The starting design was a nanobody modelled against a putative transcriptional regulator from Deinococcus, whose sequence here may represent just one domain. All structures were computed, and every effect on binding was judged from a model's assessment of the predicted interface rather than measured.

Target sequence: MPTSTRAAGTNRKRPRHPIDHSARLGRVVQRLREEQEMSQETLADLAGIDRTYVSMLERGLHRVSLELAAAVAGAFDLTLTQLMERVDREPKVKVKPARRAQTKSPS

Starting nanobody sequence: QVQLVESGGGLVQAGGSLRLSCAASESIFSFKFMGWFRQAPGPEREFVATIIIDSGRKYYRNSVKGRFTISRDNAKNTVYLQMNNMKPEDTAVYYCAAKVPNPRLPFVLTTYWGQGTQVTVSS

The predicted pose of the binder on its target:
Amino acid sequence: MPTSTRAAGTNRKRPRHPIDHSARLGRVVQRLREEQEMSQETLADLAGIDRTYVSMLERGLHRVSLELAAAVAGAFDLTLTQLMERVDREPKVKVKPARRAQTKSPS
Amino acid sequence: QVQLVESGGGLVQAGGSLRLSCAASESIFSFKFMGWFRQAPGPEREFVATIIIDSGRKYYRNSVKGRFTISRDNAKNTVYLQMNNMKPEDTAVYYCAAKVPNPRLPFVLTTYWGQGTQVTVSS
């Protein structure tokens, strides 16, 4: 049962922890699937997961367990390591939130 | 251990047909799905077709839809790939794959691969 919670007013002071790796993984998975000419339904069945999860994963909206990432990698005949290597090479800039102030944390 | 044996590969002229077979060493009803992948020189292994054993649903790589048909003979524990209107870009080693559920971790699948069968399409 969802609980409606607004975090208004606190987001500006703490850096948000965007799901950057989730977004990078999502783009990598989408590209692999499209290169393999698979539908999302095909990938879902090959990885043993719901098609809704594939859609959410590709959009970067889902936190992915190691088991799920391994299952997805296996659908492409990749090891988890090979999949993560592609994720590490995926550019971060493309996942930036569109309409809100940027994360302002200095590093 | 699940063993898969492919057969039916060979040389065919463009526009021709071949039928691949993949015989499993045990009942295919123990598998989640069976399917075909292929590997041409250079590129990585490509998904071609799969059949989900429980539902009978079939999925195809888009470039082979309408030309390739996956089917099965349950009594022979065999899956077939009928390849029609073949093109030079279909040239590859074709591998049969079967995925088996892990009884203790049902979302974990073990993949068994055949040894592959060469398909060559000449122009």

Residues are numbered sequentially along each chain, not by an antibody convention. The nanobody sat with much of its framework against the target. Its Arg45, Phe47, Arg61, Asn62 and Ser63 made a network of hydrogen bonds around target Glu35, Gln36 and Glu37, where a helix runs into a loop. Arg61 also formed a salt bridge with Glu37, and Phe47 lay against Gln36, Met38 and Thr42.

The first two binding loops, CDR1 and CDR2, covered the next target helix. Binder Phe33 and Thr50 rested on its Leu46, Ile52 and Arg57 met Asp45, and Tyr59 spanned Glu41, Thr42 and Asp45. Farther away, Phe107 in CDR3 touched target Glu67, and framework Trp113 touched Asp77. This design served as the current lead until a variant outranked it.

The first variant changed Phe107 to Tyr, and predicted affinity held level. Both rings lay against target Glu67. Tyrosine adds a hydroxyl that could in principle bond to a carboxylate, but no such bond appeared, and the current lead stayed as it was.

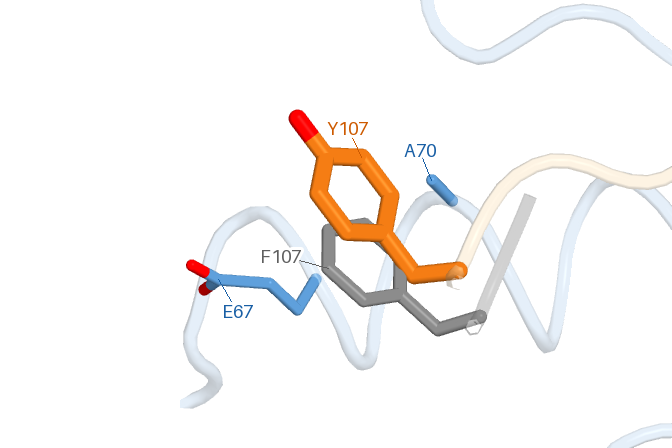
Phe107 to Tyr near target Glu67 and Ala70, with the earlier binder laid onto the new pose, the old side chain in gray, the new one in orange and target residues in blue. These views use one predicted model apiece and draw its polar contacts as dashes; the text follows the consensus of the predictions, so the two can differ.

Changing Thr50 to Ile in CDR2 made no appreciable difference to the prediction. Isoleucine kept the contact with target Leu46 while replacing threonine's hydroxyl with a longer hydrocarbon branch. A nonpolar side chain is a natural partner for leucine, but that alone was not enough, and the substitution was set aside.

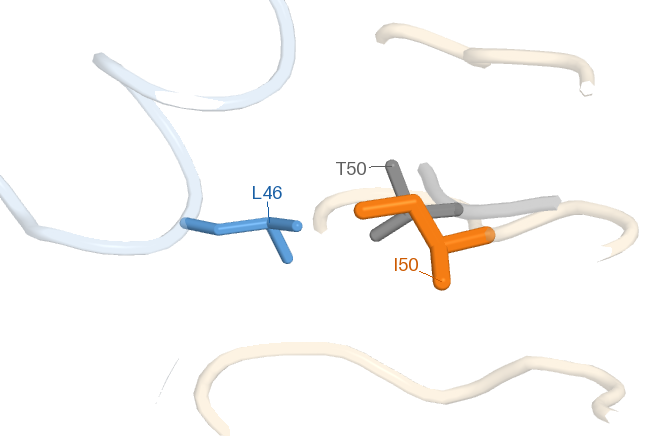
Thr50 to Ile beside target Leu46.

With Thr50 to Val, predicted affinity rose. Valine also rested on target Leu46, while binder Phe107 lost its contact with Glu67. Valine has nearly the shape of threonine, with a methyl in place of the hydroxyl. Since the larger isoleucine had brought no gain, the site probably favored a nonpolar group within the original volume. Val50 was carried forward.

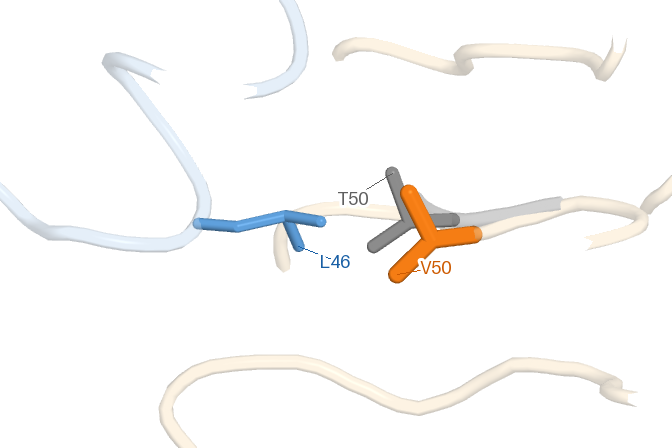
Thr50 to Val beside target Leu46.

Phe107 to Tyr was then tried on this new background, and it again scored about even with the current lead. Neither ring now made a lasting contact with the target, so the extra hydroxyl had no obvious partner. Phenylalanine remained.

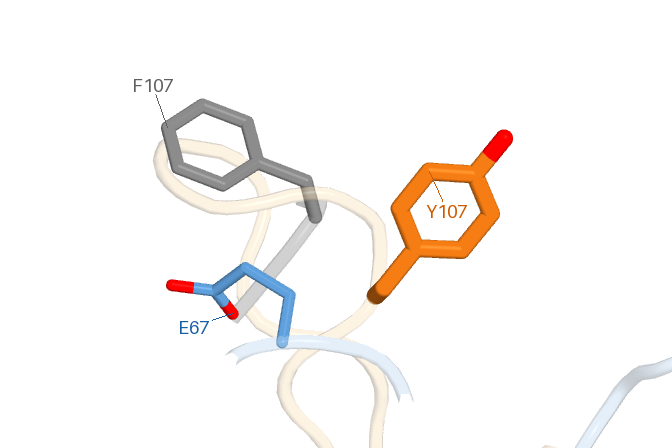
Phe107 to Tyr and target Glu67, with the earlier binder laid onto the new pose.

A variant with Phe33 to Leu in CDR1 was predicted to bind more weakly. Leucine still reached target Leu46, so the pairing stayed hydrophobic. The likely difference was shape, because a broad aromatic face can cover more of a neighboring side chain than a short branched one can. Phe33 was retained.

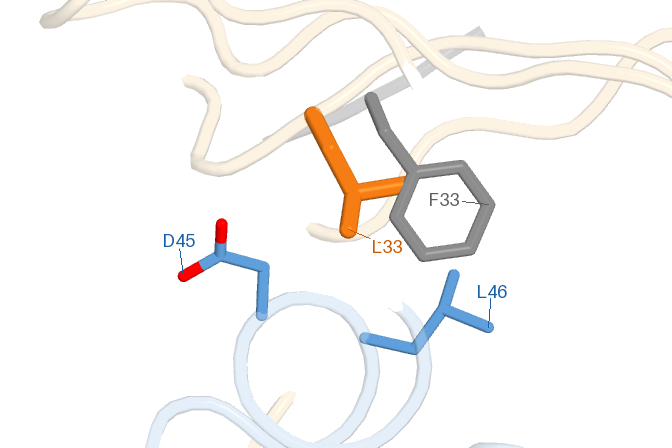
Phe33 to Leu near target Asp45 and Leu46.

The next variant combined Phe33 to Asp with Lys99 to Gly in CDR3, and it came out far behind in the prediction. Phe33 had covered target Leu46, whereas Lys99 had only grazed Gly74. The variant could not be placed on the target with confidence, so its contacts could not be read. Aspartate is a poor match for leucine, and glycine may have loosened CDR3, but the two effects could not be separated. Both substitutions were dropped.

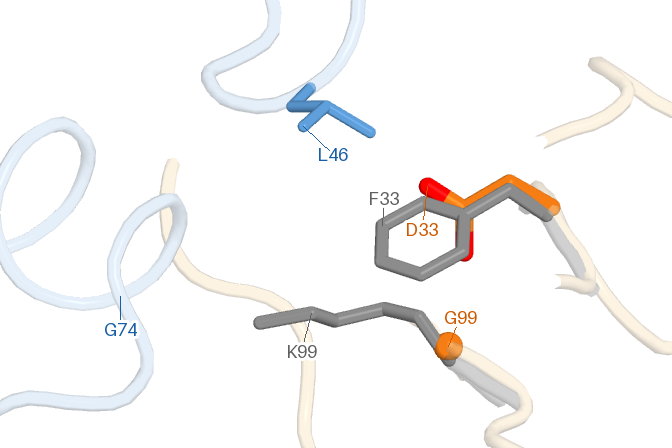
Phe33 to Asp and Lys99 to Gly near target Leu46 and Gly74, with the variant laid onto the earlier design's pose.

Val50 to Trp together with Ile52 to Lys, both in CDR2, scored below the current lead. Tryptophan kept the contact with target Leu46, but lysine only brushed Asp45, where isoleucine had packed, and formed no salt bridge despite its opposite charge. Binder Phe33, Arg57 and Lys99 gained contacts with Asp45, Glu41 and Leu46, respectively, while a salt bridge between binder Glu44 and target Arg86 disappeared. The longer side chains may have shifted the fit, though neither could be blamed alone. The pair was discarded.

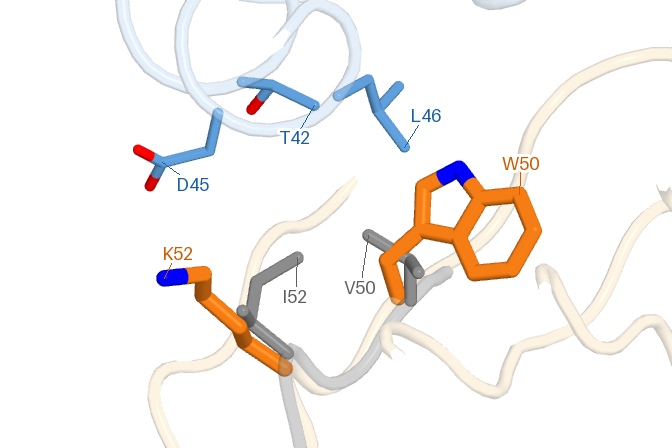
Val50 to Trp and Ile52 to Lys near target Thr42, Asp45 and Leu46.

Pairing Tyr59 to Gly with Phe107 to Gly gave a variant predicted to bind more tightly. Tyr59 had lain across target Glu41, Thr42 and Asp45 and hydrogen bonded to Asp45, while glycine scarcely reached Thr42. Position 107 had no lasting target contact before or after, and the bridge from binder Glu44 to target Arg86 was lost here too.

These contacts did not explain the gain. Removing the tyrosine may have let neighboring residues settle against the helix, but the accompanying CDR3 substitution left the credit uncertain. Both glycines entered the current lead.

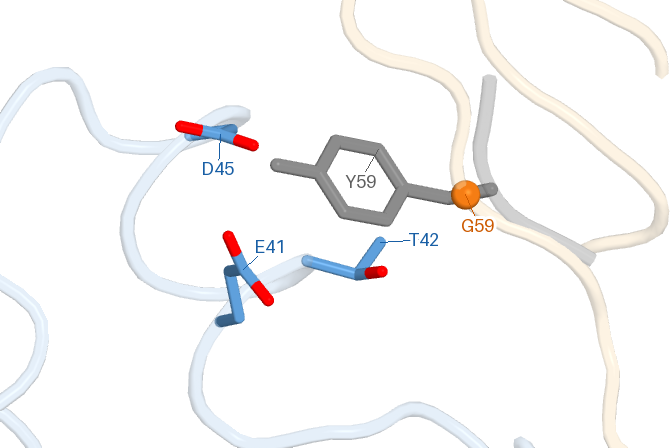
Tyr59 to Gly near target Glu41, Thr42 and Asp45.

Lys32 to His in CDR1 left predicted affinity essentially unchanged. Lysine had made only a glancing contact with target Gly48, and histidine formed a hydrogen bond to the backbone of Asp45. A bond at the edge of an interface often just replaces one to water, which may be why it added nothing. Lys32 stayed.

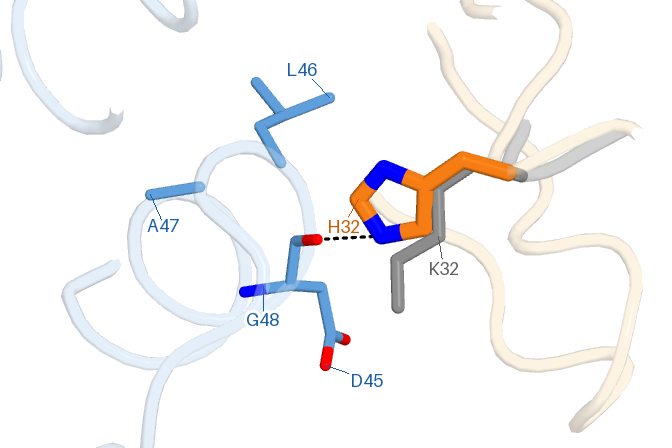
Lys32 to His near target Asp45, Leu46, Ala47 and Gly48.

Arg57 to Pro in CDR2 was predicted to destabilize the complex. In the current lead, arginine lay along target Glu41 and formed salt bridges with both Glu41 and Asp45, which sit one turn apart on the same helix face. Proline merely rested against Asp45. Losing the positive charge between two carboxylates was the likely cost, and arginine was kept.

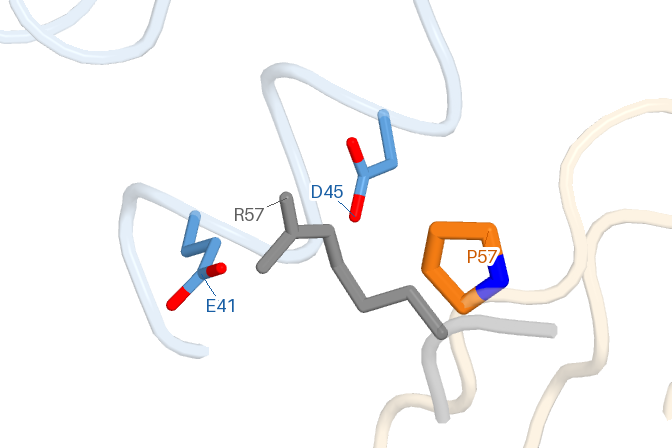
Arg57 to Pro near target Glu41 and Asp45.

With Arg57 to Phe, predicted affinity fell sharply. The ring spread over target Glu41, Thr42 and Asp45, but both salt bridges were gone, and binder Phe47 lost its contact with Thr42. New bonds from binder Lys99 to Gly74 and Asp77, and from Thr111 to Asp77, did not compensate. Covering acidic groups with a nonpolar ring probably deprived them of water without supplying a partner. The current lead stood.

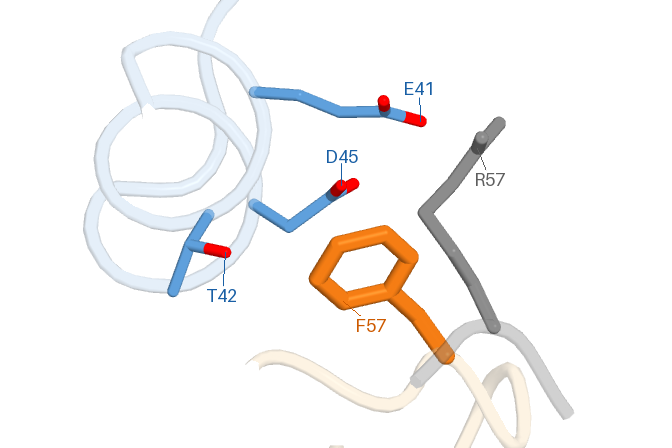
Arg57 to Phe near target Glu41, Thr42 and Asp45.

The substitution Phe33 to Trp came out ahead in the prediction. Tryptophan preserved the packing against target Leu46 and added a hydrogen bond to that residue's backbone. Its indole offers both a wide nonpolar face and an NH donor, so it could plausibly satisfy both parts of the leucine at once. This agreed with the earlier setback for the smaller leucine at position 33, and Trp33 joined the current lead.

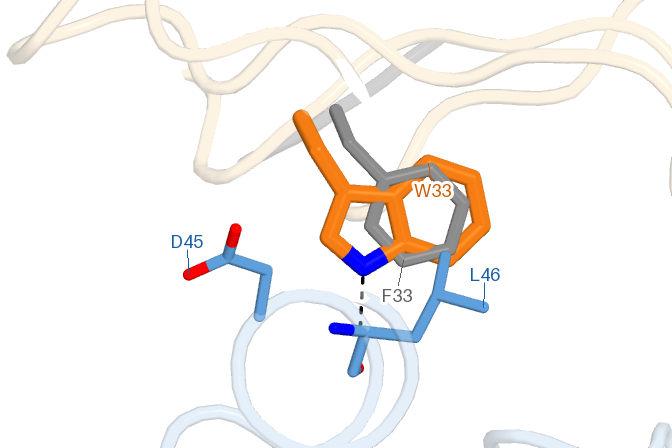
Phe33 to Trp near target Asp45 and Leu46.

A variant carrying Ile52 to Asn and Gly107 to Phe scored on a par with the current lead. Asparagine, similar in size to isoleucine, stayed against target Asp45 and added a hydrogen bond to it. The restored phenylalanine found no lasting contact. Unless the two effects cancelled, position 52 tolerated a compact polar residue and position 107 mattered little. Neither substitution was adopted.

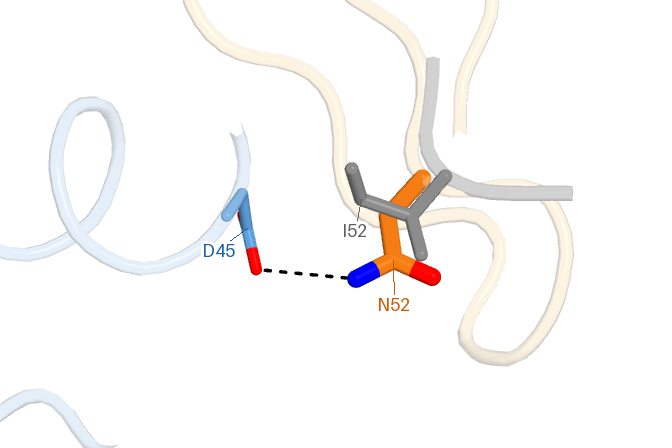
Ile52 to Asn beside target Asp45.

Trp33 to Asp combined with Arg57 to His was predicted to bind more weakly. Aspartate hardly reached target Leu46 and lost the backbone bond. Histidine, shorter than arginine and usually neutral, touched Asp45 but made neither salt bridge. Binder Phe47 also left Leu46, while Lys32 and Lys99 gained bonds to the backbones of Leu46 and Gly74. Either substitution could have accounted for the decline, and neither was carried forward.

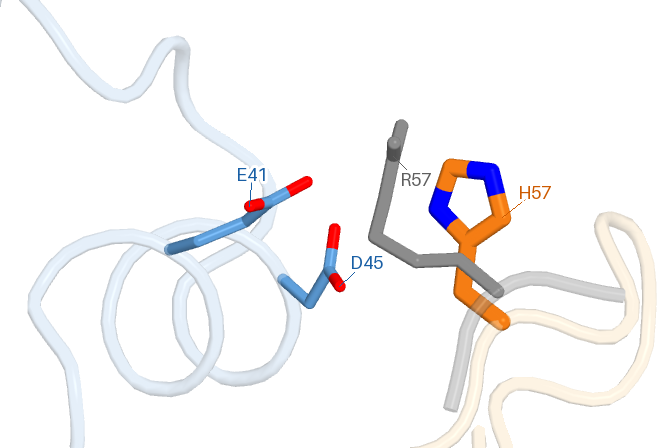
Arg57 to His near target Glu41 and Asp45.

Predicted affinity fell with Gly59 to Asp. Where glycine had just skimmed target Thr42, aspartate packed against it and hydrogen bonded to both Ser39 and Thr42. It also brought a negative charge near Glu41 and Asp45, and repulsion may have outweighed the new bonds. Like the earlier tyrosine, it made more contacts than glycine yet belonged to a lower-ranked design. Gly59 remained.

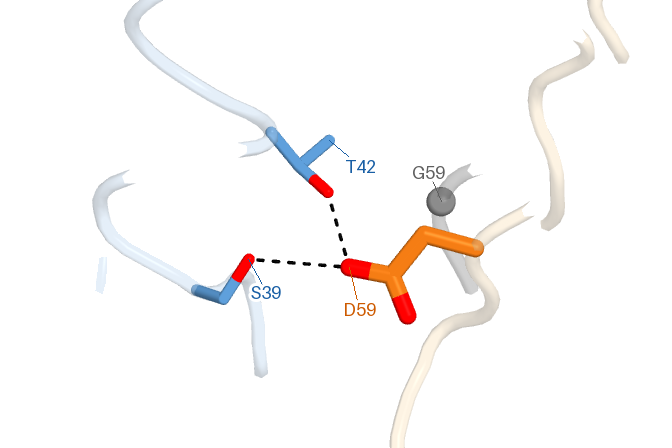
Gly59 to Asp near target Ser39 and Thr42.

The variant with Arg57 to Gln scored below the current lead. Glutamine made a hydrogen bond to target Glu41, but this replaced salt bridges to both Glu41 and Asp45. Together with proline and phenylalanine, it suggested that the site needed a positive charge and that polarity alone fell short. Arg57 was retained.

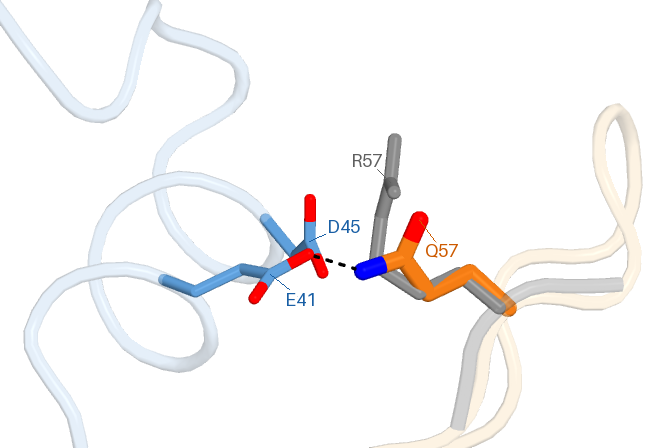
Arg57 to Gln near target Glu41 and Asp45.

Ile52 to Phe was predicted to destabilize the complex severely. The ring kept isoleucine's contact with target Asp45 and extended onto Leu46. At the same time, binder Trp33 lost its bond to the Leu46 backbone, and Phe47 lost its packing on Leu46. The bulky ring probably crowded a site that its neighbors already filled, and isoleucine stayed.

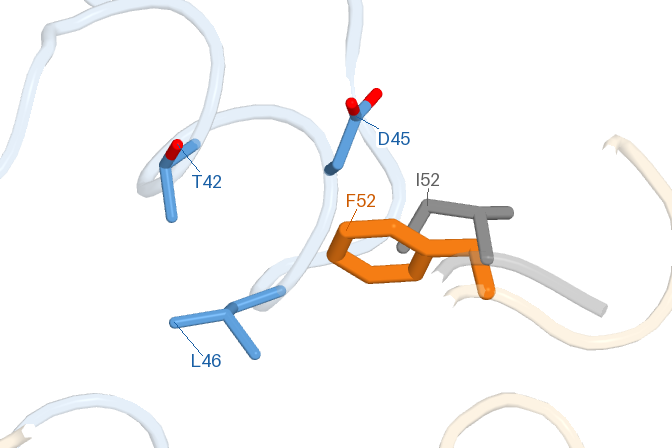
Ile52 to Phe near target Thr42, Asp45 and Leu46.

A variant with Trp33 to Glu came out far behind in the prediction. Glutamate still touched target Leu46 but lost the backbone hydrogen bond, and an added bond from binder Arg61 to Gln36 did not make up the difference. A carboxylate offers neither an aromatic face nor a donor, and it was probably also unwelcome so near target Asp45. Trp33 was kept.

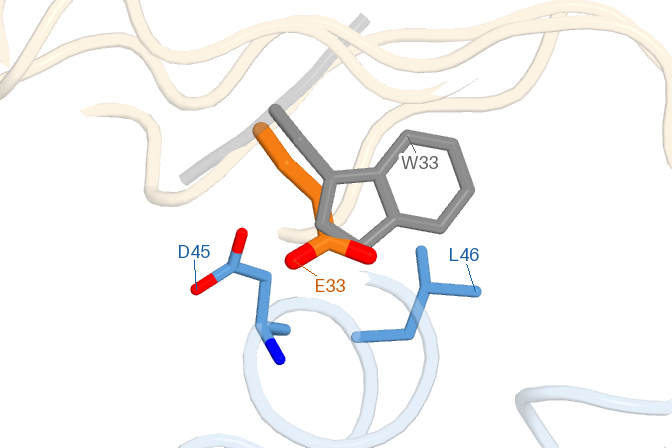
Trp33 to Glu near target Asp45 and Leu46.

The best design overall therefore carried Phe33 to Trp, Thr50 to Val, Tyr59 to Gly and Phe107 to Gly. It scored far above the starting nanobody, and its interface was predicted with confidence.

Final nanobody sequence: QVQLVESGGGLVQAGGSLRLSCAASESIFSFKWMGWFRQAPGPEREFVAVIIIDSGRKGYRNSVKGRFTISRDNAKNTVYLQMNNMKPEDTAVYYCAAKVPNPRLPGVLTTYWGQGTQVTVSS

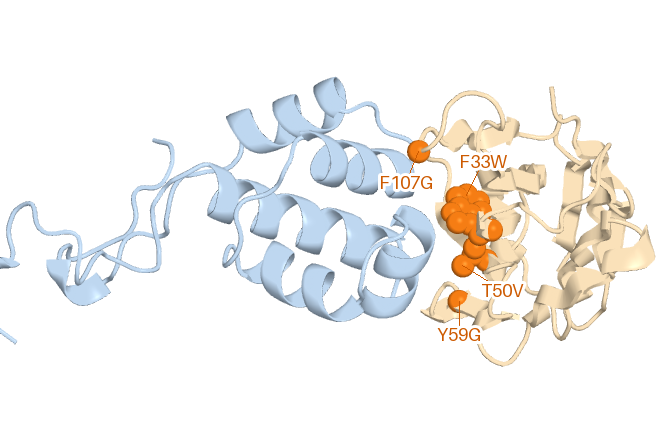
The whole final complex, with the target in pale blue, the binder in pale orange and the side chains that differ from the start as orange spheres.

The predictions favored a binder that surrounded target Leu46 with well-fitted nonpolar groups: tryptophan at position 33, which also bonded to the target backbone, a small valine at 50, and the native Phe47. They favored arginine at 57 to bridge target Glu41 and Asp45, a compact residue such as isoleucine at 52, and glycine at 59. Binder positions 32 and 107 appeared to matter little. Framework Arg45, Phe47, Arg61, Asn62 and Ser63 held target Gln36 and Glu37 in both the starting and final models, and Trp113 rested on Asp77, although none of these was tested by substitution.

The predictions disfavored acidic side chains at 33 or 59, a smaller aliphatic group at 33, a bulky ring at 52 and every tested replacement for Arg57. Against this target, they rewarded matching charge and size along the helix from Glu41 to Leu46 more reliably than adding contacts.